The target is a winged helix-turn-helix domain-containing protein from Gemmiger, with this sequence: MLPTQTECPLQYADIELWPDGRTLQHGVPVALSPTERALLAAFILQAGRALSRRQLLAQVWGVAGGLRTRTVDIHVNHLRRKLGPGLRLVTVFGVGYRLEREG

The site spans helices and neighboring strands and loops. The binder is a nanobody, which starts as: QVQLQESGGGLVQPGGSLRLSCAASGRTLSYYSVSWFRQAPGKEREFVAVAKPFGGGAFYADSVQGRFTVSRDDAKNTVYLQMNSLKPEDTAVYYCAIAILGGGGELVDYWGQGTQVTVSA

A model of the two together, with the target as the first chain:
Amino acid sequence: MLPTQTECPLQYADIELWPDGRTLQHGVPVALSPTERALLAAFILQAGRALSRRQLLAQVWGVAGGLRTRTVDIHVNHLRRKLGPGLRLVTVFGVGYRLEREG
Amino acid sequence: QVQLQESGGGLVQPGGSLRLSCAASGRTLSYYSVSWFRQAPGKEREFVAVAKPFGGGAFYADSVQGRFTVSRDDAKNTVYLQMNSLKPEDTAVYYCAIAILGGGGELVDYWGQGTQVTVSA
């Protein structure tokens, strides 16, 4: 038991995402896939910014070539369903998605 | 701000193996996909592999599929590239990279300095 990293979660509203992948909402675990966790992290780290589907592909899936931007939409829908309206993840038509800043 | 440092390169005969490391400081890698790229002399930098966070697996360029393996040790803030069955065409400087959106909204790539891999008879 020798974690050497500072245990500091990413936080948004009542959601916590820890470096080891643990995801809590109001203190209760939420089951997210690895890709859903990575997508959530990208949005929390970039709160307030509209992120294009191609930016999200590059950041979350990496530079892999051949991936369709629809993959992003599928995972965003999963995040919205699993975390509910407390995750203020809005569609910015013609641009992509934005997680609204808190407050 | 993130700083990446590659290590583990060297001279090896065809068919040999090397393990590259990419150590990060200034920012945890836990949330990011980390990619490996390589650049041979006179050629453009090309994608090699990506290690996805949270146990999300990896993706490889066709030219290295089955021979190279990426892995992560998030506790050490380090990503590895295990290169087996090396061929002369794998000779290149290898870089690790992550992409982060900058303050102006543009995607900013952070790259290490690179480590040389030479495969020759």

Numbering runs sequentially along each chain, with no antibody scheme. At the start, binder Tyr31 rests on a largely nonpolar patch around target Leu10, Pro19 and Ala41, while binder Phe54 lies nearby, between target Leu17 and Pro34. All structures and outcomes here are computed, and none is measured in a lab.

How should the Ser30Arg, Val108Tyr mutant rank against the starting design? Far above it in predicted binding. In CDR1, Ser30 touches target Pro19, whereas the longer, positive Arg30 forms a salt bridge with target Glu7. In CDR3, Val108 has no lasting partner, but Tyr108 lies against target Ala58 and hydrogen-bonds to the backbone of Gly62 and Val63. Binder Ser35 also gains a bond to the target's Gly62 backbone. Either swap could drive the gain, and both are carried forward as the running best.

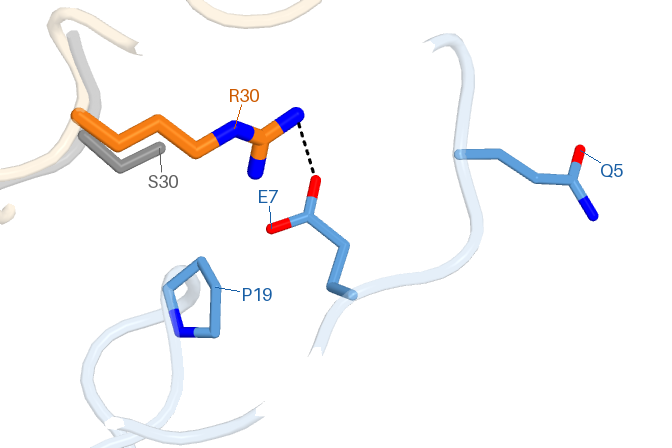
Ser30Arg is shown near target Gln5, Glu7 and Pro19, with the old side chain gray, the new one orange and target residues blue. These views use one predicted model apiece and draw its polar contacts as dashes; some don't hold up in repeat predictions, and the text doesn't count them.

Would the Phe54Ile, Gly56Tyr mutant bind better or worse than the running best? Far worse, by prediction. In CDR2, Phe54 nestles among target Leu17, Gly21, Pro34, Arg37, Ala38 and Ala41, while Gly56 grazes Pro34. The mutant cannot be placed reliably, so its contacts are unknown. Isoleucine may underfill the ring's space, or tyrosine may crowd its edge.

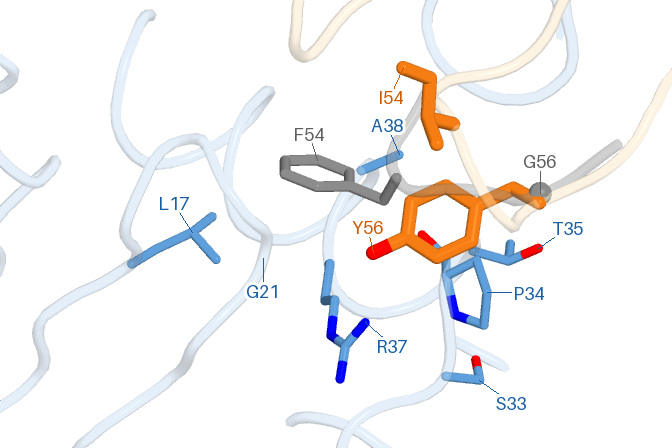
Phe54Ile and Gly56Tyr are laid onto the earlier pose, beside target Leu17, Pro34, Arg37 and Ala38.

Can the Tyr31Val, Leu101Arg mutant out-bind the running best? No, it is predicted to fall far short. Tyr31 covers target Leu10, Pro19, Ala41 and Leu45, but the smaller valine only brushes the last two. In CDR3, Leu101 leans on target Arg49. Arg101 keeps a backbone hydrogen bond to that residue but brings two positive charges together. Lost packing and repulsion could both contribute.

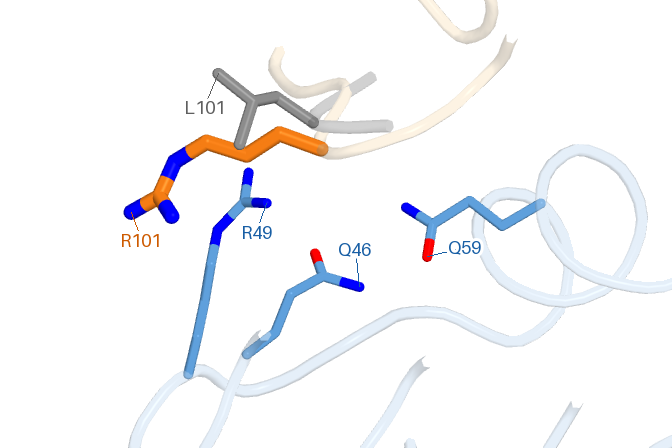
Leu101Arg appears with target Gln46, Arg49 and Gln59.

Does the Val50Ile, Ile100Leu mutant gain or lose affinity? It loses a great deal of predicted affinity. In CDR2, Ile50 adds target Trp61 to valine's contact with Gly62. In CDR3, however, Leu100 lacks Ile100's backbone hydrogen bond to target Gln59. Binder Ser33 and Ser35 also lose their bonds to target Val60 and Gly62, although new bonds form elsewhere. Even conservative swaps seem able to disturb this close fit.

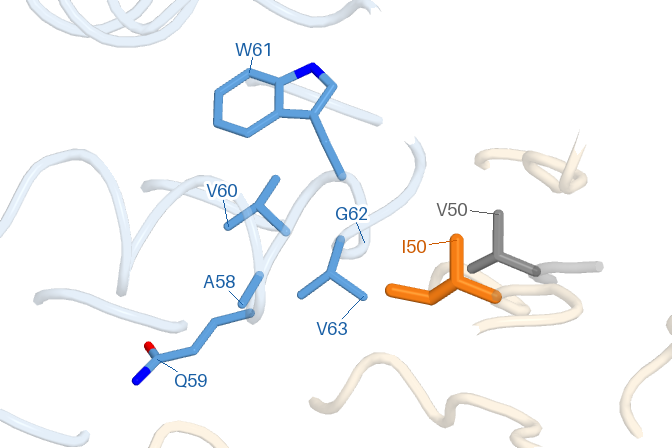
Val50Ile is drawn beside the target stretch from Ala58 to Val63.

Would one anticipate weaker binding from the Tyr31Arg, Gly103Asn mutant? Yes, much weaker binding is expected. Arginine puts a charge where Tyr31 meets the target's nonpolar patch, and asparagine enlarges a CDR3 glycine that skims target Arg49 and Gln55. No dependable pose emerges, so the cost of burying that charge is only a plausible explanation.

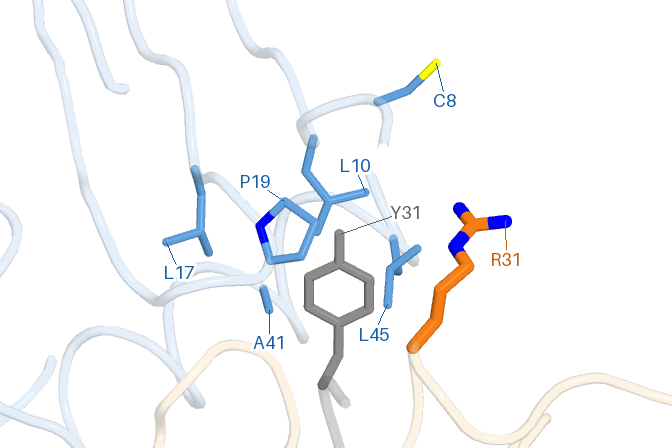
Tyr31Arg is shown among target Leu10, Pro19, Ala41 and Leu45.

Do Ile100Thr and Gly103Phe leave binding unchanged? No, predicted binding drops sharply. Thr100 loses the backbone hydrogen bond to target Gln59, keeping only faint contact there and at Gln46. Phe103 finds no stable partner in place of glycine's light contacts, and binder Leu101 loses its backbone bond to target Gln55. The pair probably unsettles how CDR3 lies against the target.

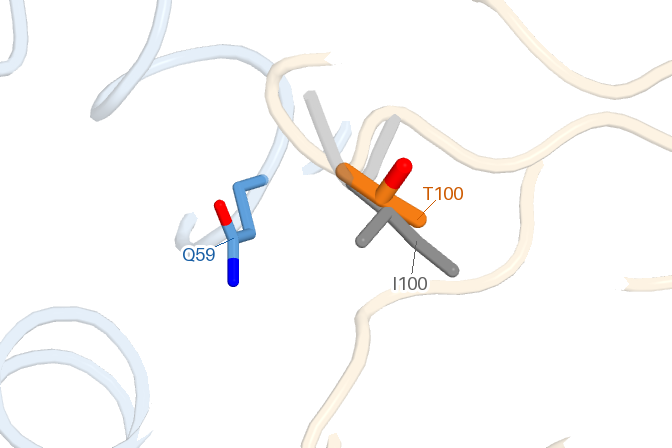
Ile100Thr is drawn next to target Gln59.

Where should the Ser33Asn, Phe54Gly mutant rank against the running best? Far below it in computed binding. Binder Ser33, in CDR1, hydrogen-bonds to the backbone of target Val60, a spacing that the longer asparagine may not match. Glycine removes the whole ring that sits between target Leu17 and Pro34. The modelled complex is too uncertain to show new contacts, and either loss could matter.

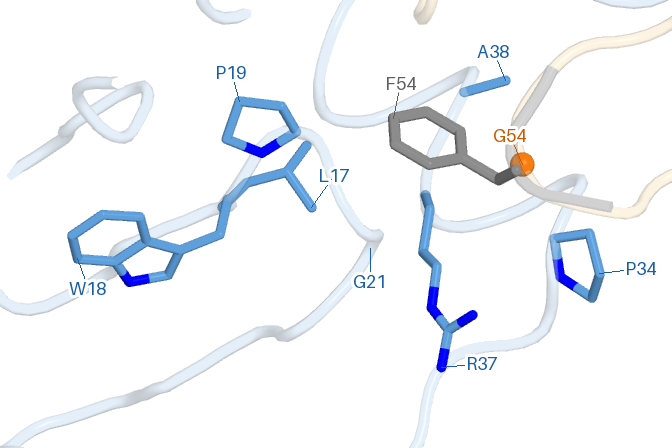
Phe54Gly is laid onto the earlier pose, with target Leu17, Gly21, Pro34, Arg37 and Ala38.

Would the Val50Thr, Leu107Gln mutant bind better or worse? Worse, according to the prediction. Thr50 stays against target Gly62 and adds a hydrogen bond to its backbone. In CDR3, Leu107 touches target Arg54 and Gln55, but Gln107 retains only Arg54. Both swaps introduce polar groups that are costly to take out of water, and the new bond may not repay that cost.

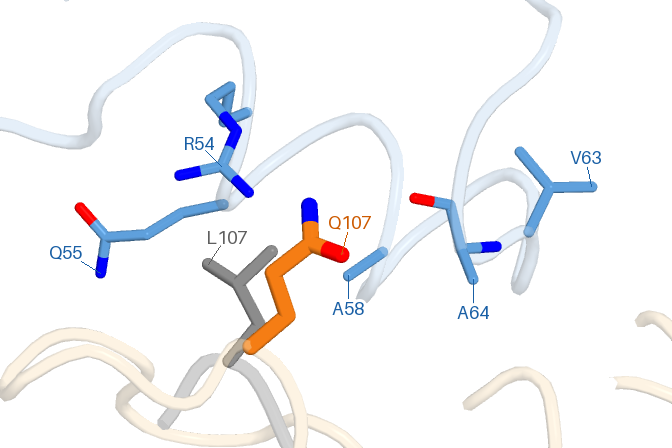
Leu107Gln appears near target Arg54, Gln55 and Ala58.

Can the Ser35Arg, Gly55Ser mutant bind more tightly than the running best? No, its predicted binding is far weaker. The small Ser35 bonds to the backbone of target Gly62, where arginine probably lacks room. Gly55, which lightly touches target Pro34, may give CDR2 a turn that serine disfavors. Without a trustworthy pose for the mutant, both ideas remain inferences.

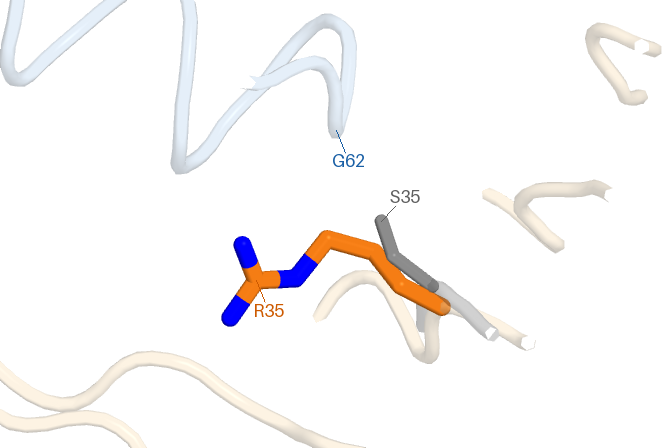
Ser35Arg is shown beside target Gly62.

Is affinity gained or lost with Tyr31Arg and Leu107Val? Predicted affinity is lost, by a wide margin. Arginine again replaces the ring on the patch around target Leu10, while valine shortens the side chain that reaches target Arg54 and Gln55. As with the earlier Arg31 mutant, no reliable placement is found. That casts suspicion on the shared swap, though it is never tested alone.

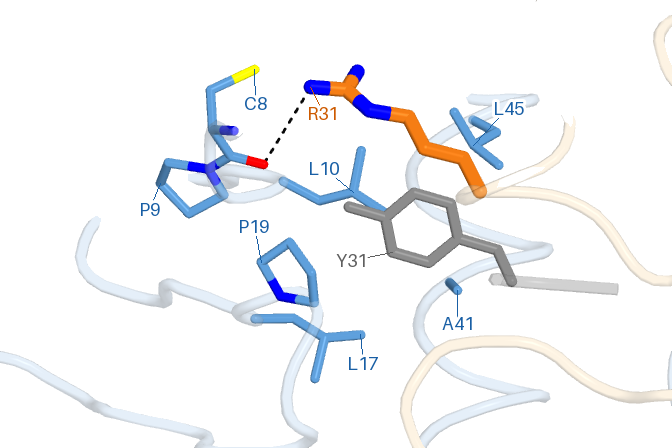
Tyr31Arg is drawn with target Cys8, Pro9, Leu10, Pro19 and Leu45.

Should one expect the Phe54Ile, Ala99Gln mutant to bind less well? Yes, far poorer binding is anticipated. The nanobody adopts a different pose, with Ile54 on target Leu10 and Pro19, away from phenylalanine's pocket. In CDR3, Ala99 sits against target Ala58 and Gln59, whereas Gln99 meets Ala58, Gly62 and Val63. Losing the ring, adding bulk at 99, or both may displace the binder.

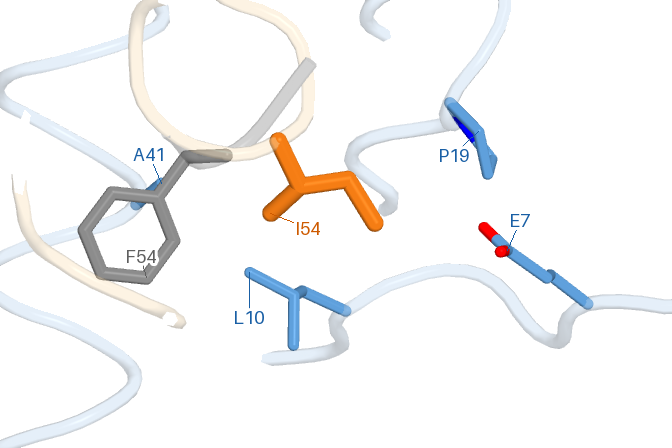
Phe54Ile is shown with the old binder laid onto the new pose, near target Glu7, Leu10, Pro19 and Ala41.

Does binding stay the same with Ile100Val and Leu107Ile? No, computed binding goes down. Val100 gives up the backbone bond to target Gln59, and Ile107 trades leucine's packing against target Arg54 and Gln55 for a glancing contact with Ala58. Binder Tyr32 and Ser33 pick up contacts with target Gln59, but Arg30 loses its salt bridge. Small changes in CDR3 shape thus appear to spread to CDR1.

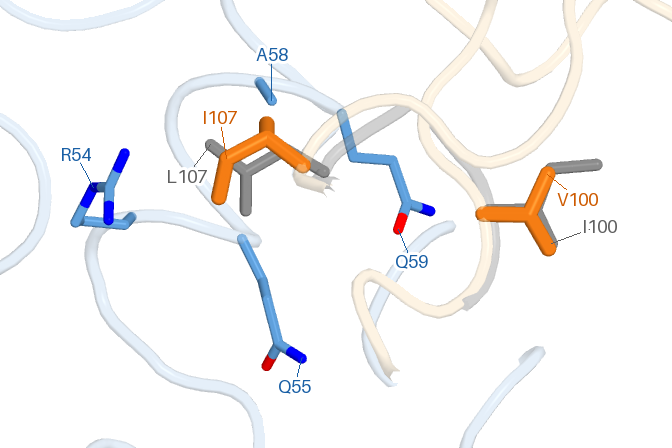
Leu107Ile and Ile100Val appear with target Arg54, Gln55, Ala58 and Gln59.

How does the Ala99Ser, Gly103Ser mutant rank against the running best? Above it in predicted binding. Ser99 rests on target Ala58 and Gln59 just as alanine does, and Ser103, like glycine, only skims target Arg49 and Gln55. These contacts do not explain the gain, though small hydroxyl-bearing side chains might steady the loop. Both swaps join Arg30 and Tyr108 in the running best.

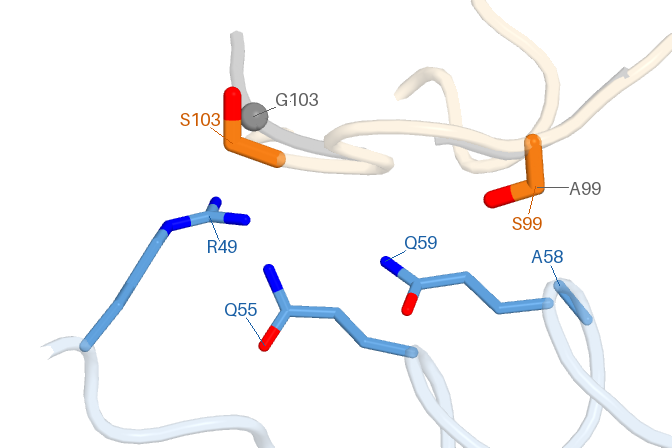
Ala99Ser and Gly103Ser are drawn with target Arg49, Gln55, Ala58 and Gln59.

Would the Arg27Ser, Ser99Gln mutant bind the target better or worse than the running best? Much worse, the prediction says. Arg27, in CDR1, has no consistent target contact to lose, whereas Ser99 fits against target Ala58 and Gln59. The mutant's pose is uncertain. Since both Gln99 mutants fare badly, crowding there seems likely, although each carries another swap.

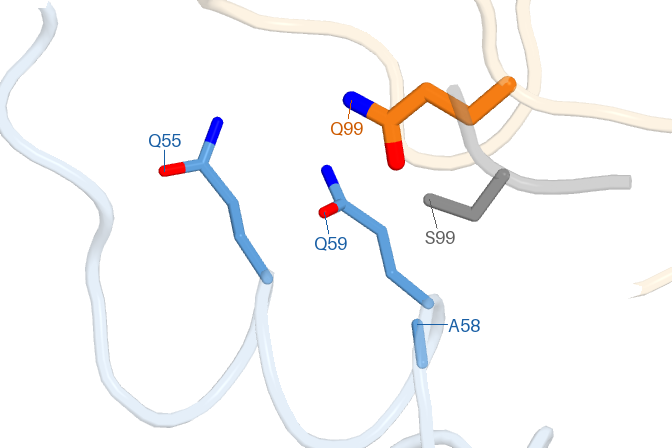
Ser99Gln is shown near target Gln55, Ala58 and Gln59.

Can the Thr28Ala, Ser35Ala mutant out-bind the running best? No, it is predicted to fall short. In CDR1, Ala28 loses threonine's faint touch on target Gln5, and Ala35 lacks the hydroxyl that bonds to target Gly62. Binder Val50 and Tyr108 also lose their packing and hydrogen bond, respectively, at Gly62. This suggests that Ser35 helps organize the contacts around that loop.

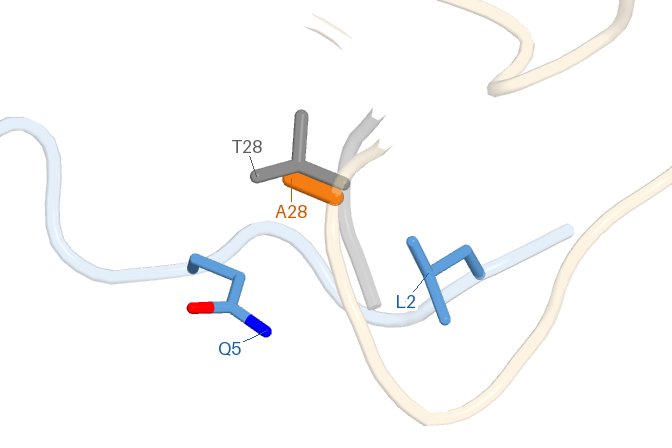
Thr28Ala appears beside target Leu2 and Gln5.

Does the Ser33Ala, Ser35Gly mutant gain or lose affinity? Its computed affinity falls steeply. Ala33 hovers along target Ala58 to Gly62 without serine's hydrogen bond to Val60, and Gly35 no longer holds Gly62. Binder Leu107 gains contact with target Ala58, but that apparently cannot make up for removing both hydroxyls.

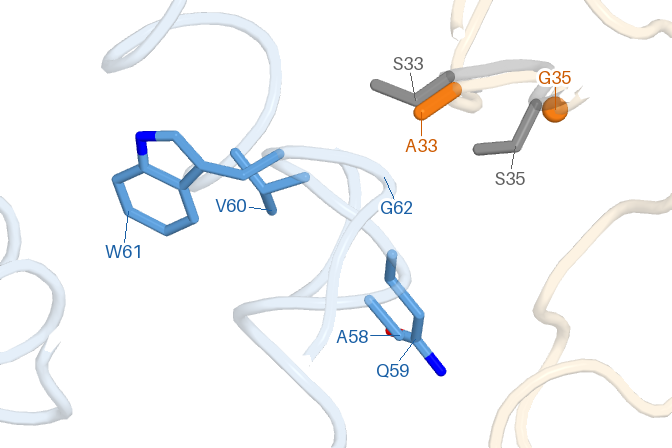
Ser33Ala and Ser35Gly are drawn along target Ala58 to Gly62.

The best design overall carries Ser30Arg, Ala99Ser, Gly103Ser and Val108Tyr. Its interface is modelled with confidence, and it is predicted to bind far better than the start. Its sequence is: QVQLQESGGGLVQPGGSLRLSCAASGRTLRYYSVSWFRQAPGKEREFVAVAKPFGGGAFYADSVQGRFTVSRDDAKNTVYLQMNSLKPEDTAVYYCAISILGSGGELYDYWGQGTQVTVSA

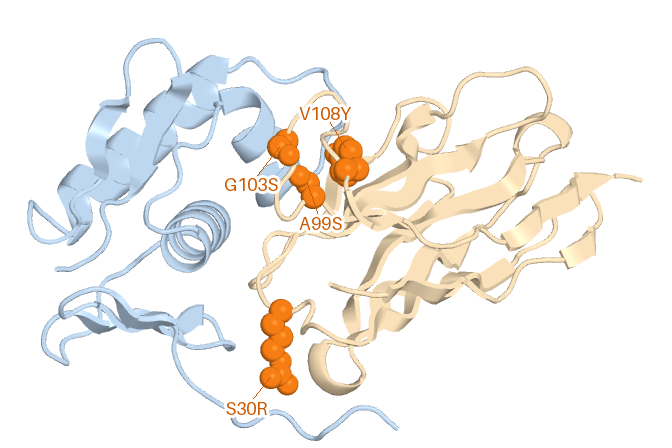
The whole final complex shows the target in pale blue and the binder in pale orange, with side chains that differ from the start as orange spheres.

Because every swap comes paired, what this target wants at any single position is an inference. The predictions favor aromatic rings at binder 31 and 54, covering the target's nonpolar surface around Leu10, Leu17 and Ala41. They favor serines at binder 33 and 35 and tyrosine at 108, whose hydroxyls can reach the target backbone from Val60 to Val63, along with arginine at 30 opposite target Glu7. In CDR3, they favor small residues such as serine at 99 and 103, with Ile100, Leu101 and Leu107 retained against target Arg49, Arg54, Gln55 and Gln59.

The predictions disfavor removing those rings or hydroxyls, putting positive charge at binder 31 or 101, and adding bulk at 35, 99 or 103. Even similar-sized replacements for binder Val50, Ile100 and Leu107 call for caution, since every mutant containing one is predicted to bind less well.